Biochemist: The target is a bacterial ArsR family transcriptional regulator: MSSLSDDRLAACFKAFAHPARLAILRELADNDRRCCGDIVGMLPLAQSTVSQHLHILREAGLIRGEIDGRRSCYCLDGEAVRAFMEGSAALFALLGETEEKCATGPAPVASAGASATAGLEVAEAGR

The starting minibinder is: SEFEEIERLFDEAEERVKGSEIFRGLVELFRKIFRKMRKKGEVDEKLKRALIAELKGLIKIFSQ

Backbone model:
Amino acid sequence: MSSLSDDRLAACFKAFAHPARLAILRELADNDRRCCGDIVGMLPLAQSTVSQHLHILREAGLIRGEIDGRRSCYCLDGEAVRAFMEGSAALFALLGETEEKCATGPAPVASAGASATAGLEVAEAGR
Amino acid sequence: SEFEEIERLFDEAEERVKGSEIFRGLVELFRKIFRKMRKKGEVDEKLKRALIAELKGLIKIFSQ
Repeated sequence: MSSLSDDRLAACFKAFAHPARLAILRELADNDRRCCGDIVGMLPLAQSTVSQHLHILREAGLIRGEIDGRRSCYCLDGEAVRAFMEGSAALFALLGETEEKCATGPAPVASAGASATAGLEVAEAGR
Repeated sequence: SEFEEIERLFDEAEERVKGSEIFRGLVELFRKIFRKMRKKGEVDEKLKRALIAELKGLIKIFSQ
């Protein structure tokens, strides 16, 4: 992670990973600025629900809010999204290089058997 | 040329992640921001390398 801490990267992913928030982010990426009424009008969600999602995105720093008269309007925070792009790059590159080792062939505990289960009995049994 | 590579990687990543709502949204958002930054002349070497690595990683993840 060159520019984001793990905590900040996790906060970005947490805020990002919801269908309604994806729809909001997509809308703001397509249109530089949207006010709350515009967003509510475009989603099949109650205004209070849309407001909650906007709050979550703003708290994560992915969007900025501003007042335009009596309306709250929003835009993407381009620098924050850039930081998110850069912070996630090492993770996705690493995951793409890694074979899945847990899919259908678990470690052969039986061959390490009596002893590591000491473990599992050791590791898993510790449960 | 690197911009052309990044656009080709975005094309492939979008196809590979098409079945995942979350990753489709991620790739689409990153593409839109990349294009905005490119228009402003704000895509430096660090961002280019990060995007290339990220997109290649996503392509590999969704090819397994």

Structural biologist: All structures and all effects of sequence changes here come from computed predictions, not measurements.

Biochemist: Up, down, or flat: predicted binding after F23K?

Structural biologist: Down. Phe23, in the binder's second helix, rests against the target's Phe92. With lysine there, the binder cannot be placed reliably, probably because a charged side chain is a poor substitute in an aromatic pairing. Phe23 stays.

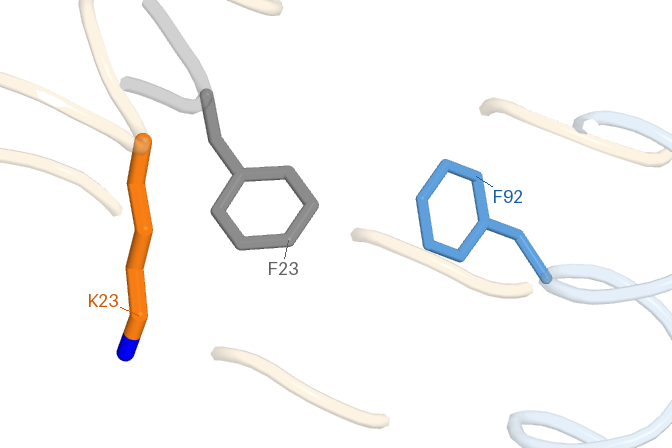
F23K beside target Phe92, with the old side chain gray, the new one orange and the target blue. Each close-up shows one of several predicted models, with close polar atoms joined by dashes; the text counts only contacts that most of the models share.

Biochemist: What is the net effect when the parent, our best design so far, takes A50S?

Structural biologist: A net gain in predicted binding. Alanine and serine at this third-helix position both lie against target Glu86. Serine adds a hydroxyl, but no new contact explains the gain. This variant becomes the parent.

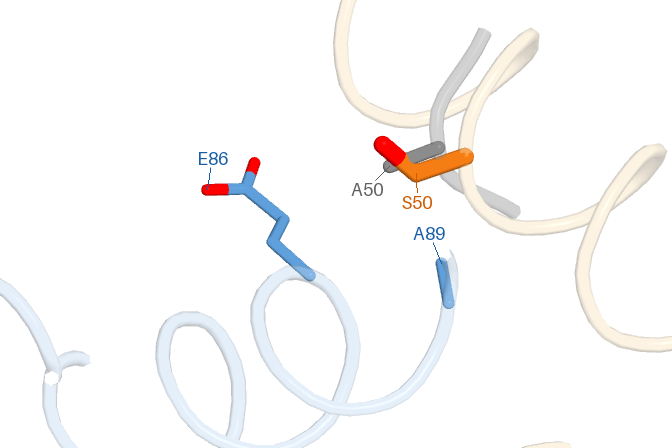
A50S with target Glu86 and Ala89.

Biochemist: Is modelled binding better after E42Q, or not?

Structural biologist: Not better; unchanged. The binder's loop residue 42 only grazes target Arg82, as glutamate or as glutamine, so its negative charge seems to contribute little. The parent keeps Glu42.

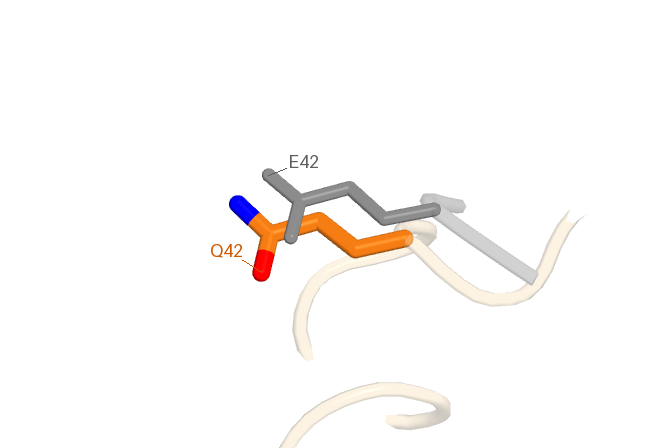
E42Q, with no target residue near enough to draw.

Biochemist: Does E28K+I33V+L58I outperform the parent?

Structural biologist: No, it is predicted to underperform. In the parent, Glu28 brushes target Arg26, Ile33 meets target Val81 and Met85, and Leu58 touches target Phe92. The variant has no dependable placement. Lysine near Arg26 could be repelled, but these simultaneous changes cannot be separated, and the set is dropped.

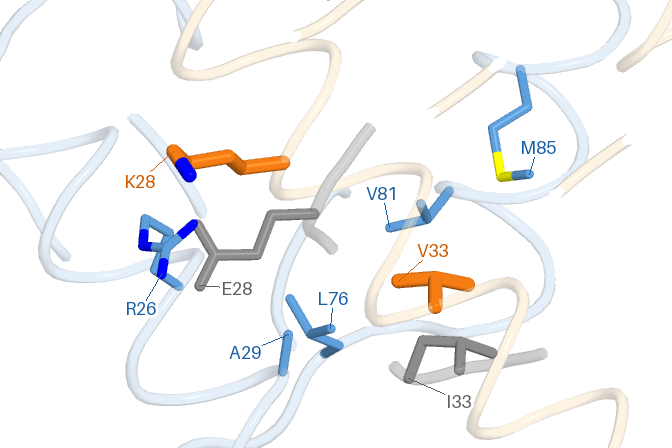
I33V and E28K with target Arg26, Ala29, Leu76, Val81 and Met85.

Biochemist: Does A53L+L58I+K60R do anything to binding at all?

Structural biologist: Yes, it strengthens predicted binding. All three sit in the binder's third helix. Ala53 hardly reaches target Ala93, whereas leucine covers both Ala89 and Ala93. Binder residue 58 keeps its contact with target Phe92, and residue 60 with target Gly96. The added nonpolar coverage may help, though no single change can take the credit. All three carry forward.

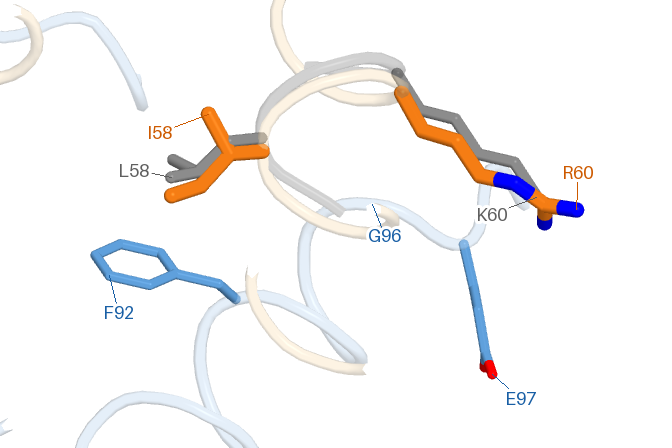
K60R and L58I with target Phe92, Gly96 and Glu97.

Biochemist: Is predicted binding up, down, or flat after F30D?

Structural biologist: Down, sharply. Phe30, in the binder's second helix, nestles against target Phe84 and Met85, and with aspartate no convincing complex emerges. Burying a carboxylate among nonpolar groups strips away its water without supplying a partner, which likely explains the loss. The parent stands.

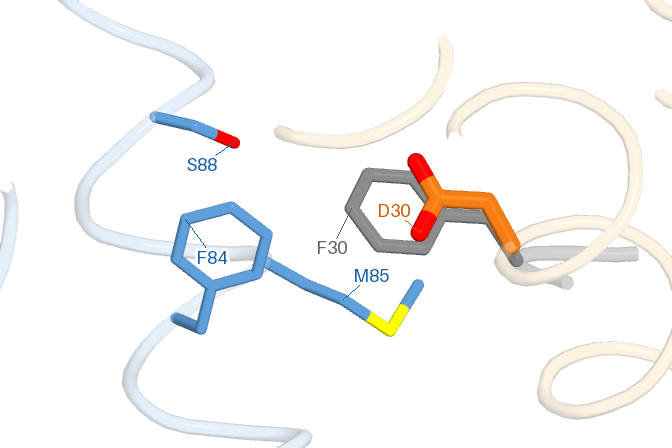
F30D with target Phe84, Met85 and Ser88.

Biochemist: What is the net effect of giving the parent E54L?

Structural biologist: A net gain in computed binding. Glu54, in the binder's third helix, hydrogen-bonds to target Ser88 and lies along Ser88, Ala89 and Phe92. Leucine gives up the hydrogen bond, keeps those neighbours and adds target Met85. This largely nonpolar patch seems to prefer a hydrophobic partner, even though binder Leu51 loses touch with Met85 and binder Leu53 with target Ala93. Leu54 is kept.

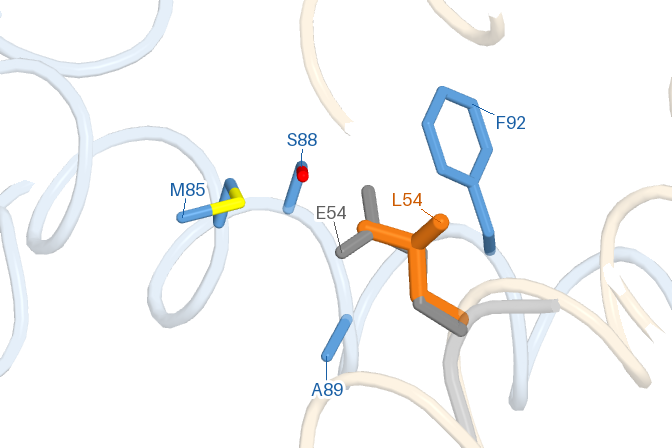
E54L with target Met85, Ser88, Ala89 and Phe92.

Biochemist: Is binding expected to be better after L47Y, or not?

Structural biologist: Not better; about the same. Leu47, in the binder's third helix, leans on target Arg82, and tyrosine also reaches target Met85. Other contacts come and go: binder Leu51 regains Met85, for instance, while binder Ile33 loses it. The shifts may cancel out, and Leu47 remains.

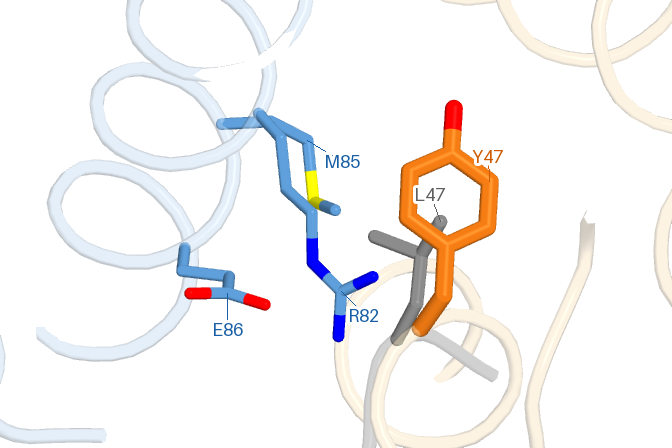
L47Y with target Arg82, Met85 and Glu86.

Biochemist: Does the L54F variant outperform the parent?

Structural biologist: No, they are predicted to perform alike. Phenylalanine keeps leucine's contacts with target Ser88, Ala89 and Phe92 but loses Met85. Either hydrophobic side chain appears to suit the site, with no reward for extra bulk. The parent retains Leu54.

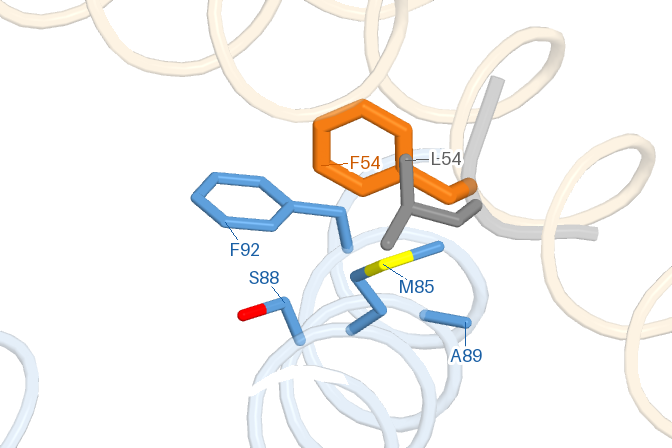
L54F with target Met85, Ser88, Ala89 and Phe92.

Biochemist: Does I33V on its own do anything to binding?

Structural biologist: Yes, it strengthens modelled binding. Ile33, in the binder's second helix, touches target Leu76, Val81 and Met85, and valine keeps only the latter two. Meanwhile binder Glu28 settles against target Arg26 and binder Leu53 regains target Ala93, although binder Leu54 loses Met85. The smaller side chain may let the helices seat better, and Val33 joins the parent. Since I33V and L58I have now both appeared in improved variants, E28K is the likeliest cause of their earlier joint loss, though it is never tested alone.

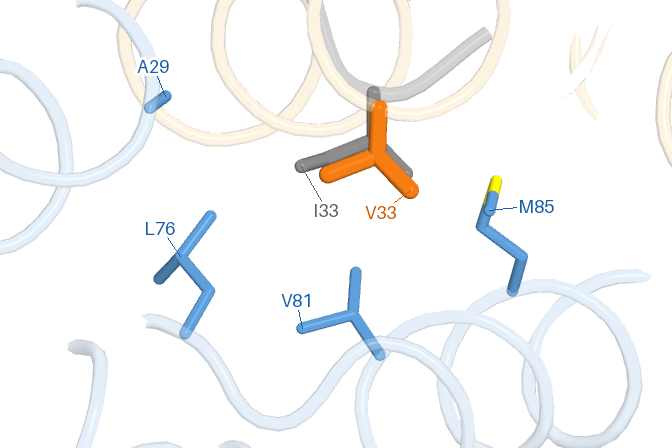
I33V with target Ala29, Leu76, Val81 and Met85.

Biochemist: Up, down, or flat: computed binding after S50A?

Structural biologist: Flat. Either residue sits against target Glu86. Serine's earlier advantage does not show in this parent, and the contacts do not say why. Ser50 stays, but its hydroxyl looks dispensable here.

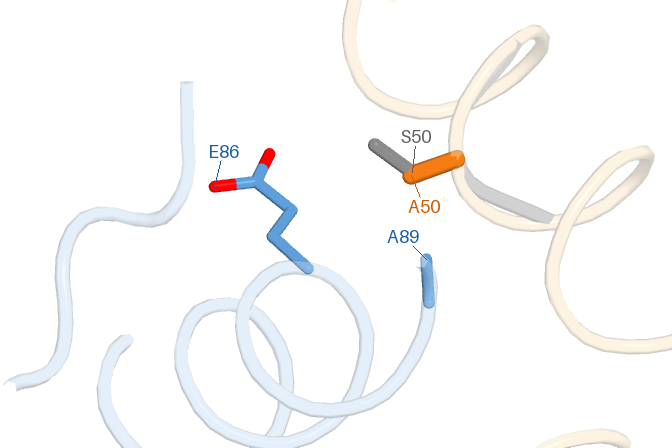
S50A with target Glu86 and Ala89.

Biochemist: What is the net effect when the parent takes F30L?

Structural biologist: A net gain in predicted binding. Leucine holds on to target Phe84 and Met85 and lets go of Val81. Further along the helix, binder Ile22 picks up target His18 and Pro19 while losing Phe16, and binder Gly25 gains a backbone hydrogen bond to target Arg26. Binder Leu26 parts from target Phe84 and Phe92. Unlike aspartate, leucine keeps the site nonpolar, and being smaller than phenylalanine it may let the helix resettle. Leu30 carries forward.

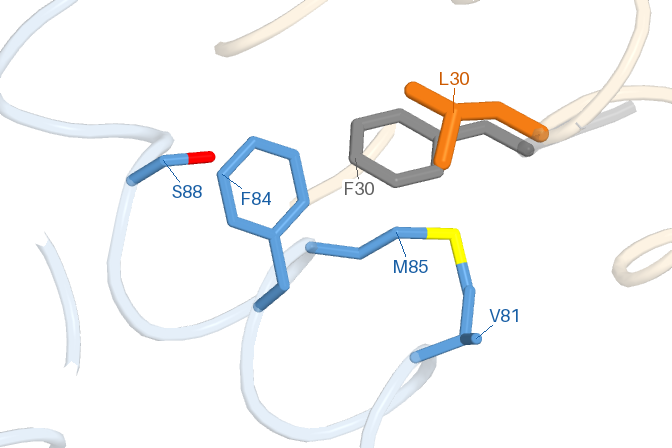
F30L with target Val81, Phe84, Met85 and Ser88.

Biochemist: Is predicted binding better after L51F, or not?

Structural biologist: No, it's far worse. Leu51, in the binder's third helix, fits against target Met85, and with phenylalanine the binder's position becomes uncertain. Several binder side chains already crowd around that methionine, so there may be no room for a rigid ring. Leu51 stays.

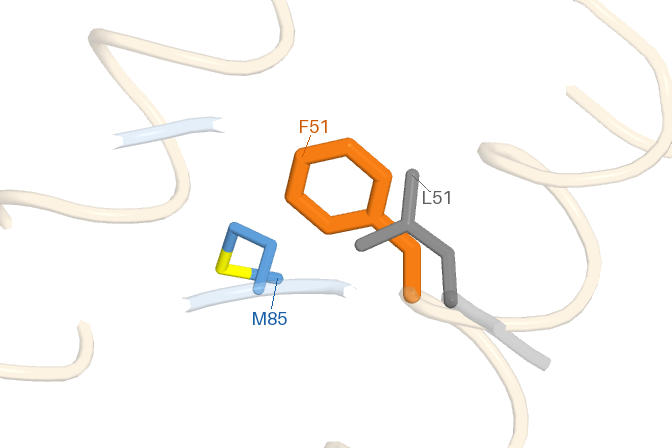
L51F with target Met85.

Biochemist: Does I61V outperform the parent at binding?

Structural biologist: No, they perform alike in the predictions. Ile61, late in the binder's third helix, touches target Leu95 and Gly96. Valine keeps only Leu95, while binder Leu54 gains target Ser88. A slightly smaller hydrophobic residue seems tolerated, but the parent keeps Ile61.

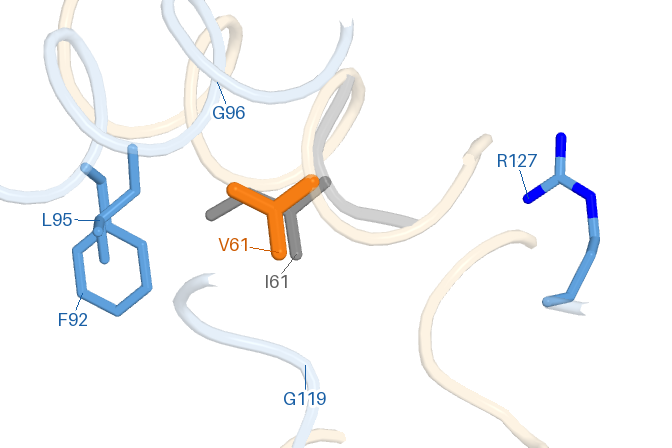
I61V with target residues including Phe92, Leu95 and Gly96.

Biochemist: Does K32Q do anything to binding at all?

Structural biologist: Not really, it's predicted to be neutral. Lys32, in the binder's second helix, lies against target Arg26, Ala29 and Asp30, forming a salt bridge with the last. Glutamine still touches Arg26 and hydrogen-bonds to its backbone and to Asp30. Those bonds plausibly make up for the lost charge pair. Lys32 remains.

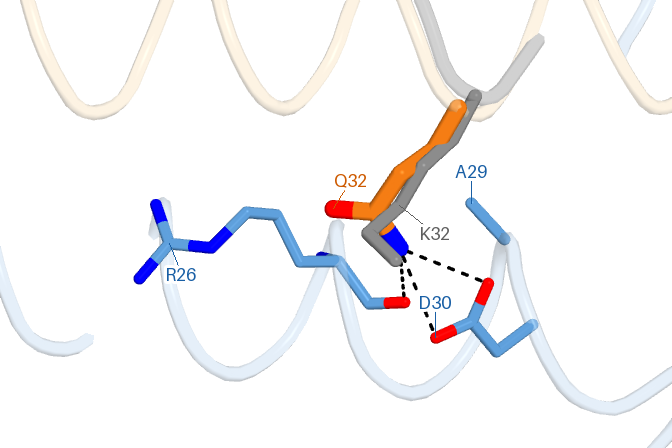
K32Q with target Arg26, Ala29 and Asp30.

Biochemist: Up, down, or flat: modelled binding after S50N+I61E+F62W?

Structural biologist: Down, by a lot. Binder residue 50 still meets target Glu86, and residue 62 has no consistent target contact before or after. Binder Glu61 trades isoleucine's contacts with target Leu95 and Gly96 for Phe92, and brings its negative charge near target Glu99. Binder Phe23 also loses target Phe92, and binder Lys46 loses target Glu86. Repulsion and poorer nonpolar contact at position 61 are plausible causes, but that change is not isolated. None is kept.

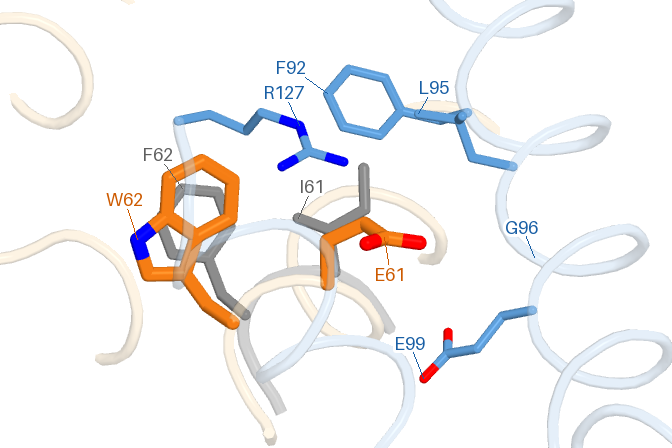
I61E and F62W with target residues including Phe92, Leu95, Gly96 and Glu99.

Biochemist: What is the net effect of Q64T?

Structural biologist: No net effect on predicted binding. Neither glutamine nor threonine at the binder's tail engages the target steadily, which probably explains the indifference. Binder Ile61 loses target Gly96 at no evident cost. Gln64 stays.

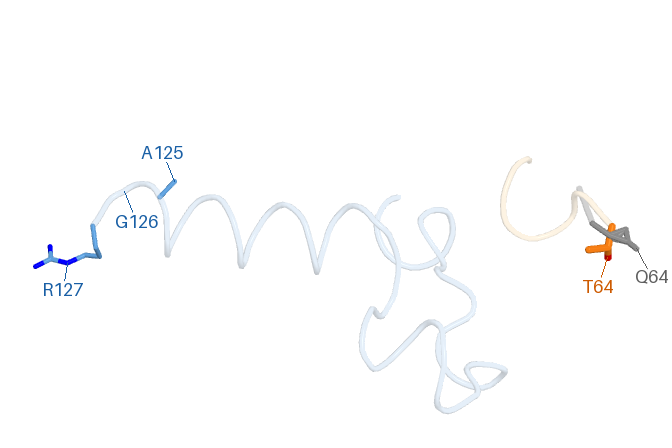
Q64T with target Ala125, Gly126 and Arg127.

Biochemist: Which design comes out best overall?

Structural biologist: The one carrying F30L+I33V+A50S+A53L+E54L+L58I+K60R. Its predicted binding is far better than the starting design's, and its interface is modelled with confidence. Its sequence is: SEFEEIERLFDEAEERVKGSEIFRGLVELLRKVFRKMRKKGEVDEKLKRSLILLLKGIIRIFSQ

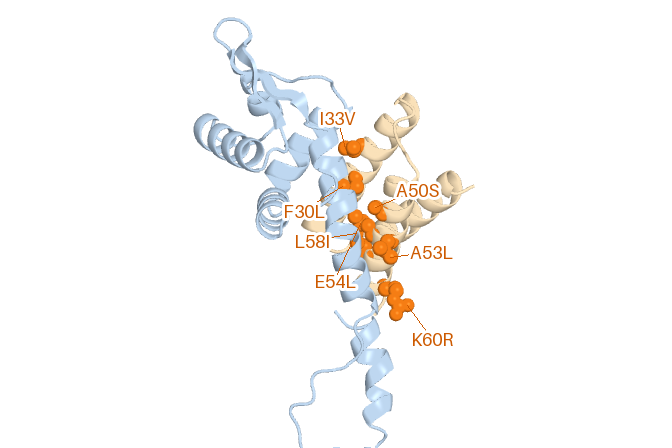
The whole final complex, with the target pale blue, the binder pale orange and side chains that differ from the start as orange spheres.

Biochemist: So what does this target want from a binder?

Structural biologist: The predictions favor two helices laying well-fitted hydrophobic side chains along the target's stretch from Val81 to Gly96. On the binder's second helix, that means Phe23 against target Phe92, and the modestly sized Leu30 and Val33 around target Val81, Phe84 and Met85. Binder Ile22, Leu26 and Leu29 extend this surface toward target Phe16 and its neighbours. On the third helix, they favor leucine at 51 against target Met85, and leucine or phenylalanine at 54 against target Ala89 and Phe92. Binder Leu53, Ile58 and Arg60 are favored as a set, and either isoleucine or valine at 61 covers target Leu95.

Around the rim, binder Glu28, Lys32, Lys36, Asp44 and Lys46 pair with target Arg26, Asp30, Asp32, Arg82 and Glu86, respectively, although glutamine serves as well at 32. The predictions disfavor lysine at binder position 23, aspartate at 30, glutamate at 54 and phenylalanine at 51. Less certainly, because the changes come in groups, they also argue against placing like charges beside target Arg26 or Glu99.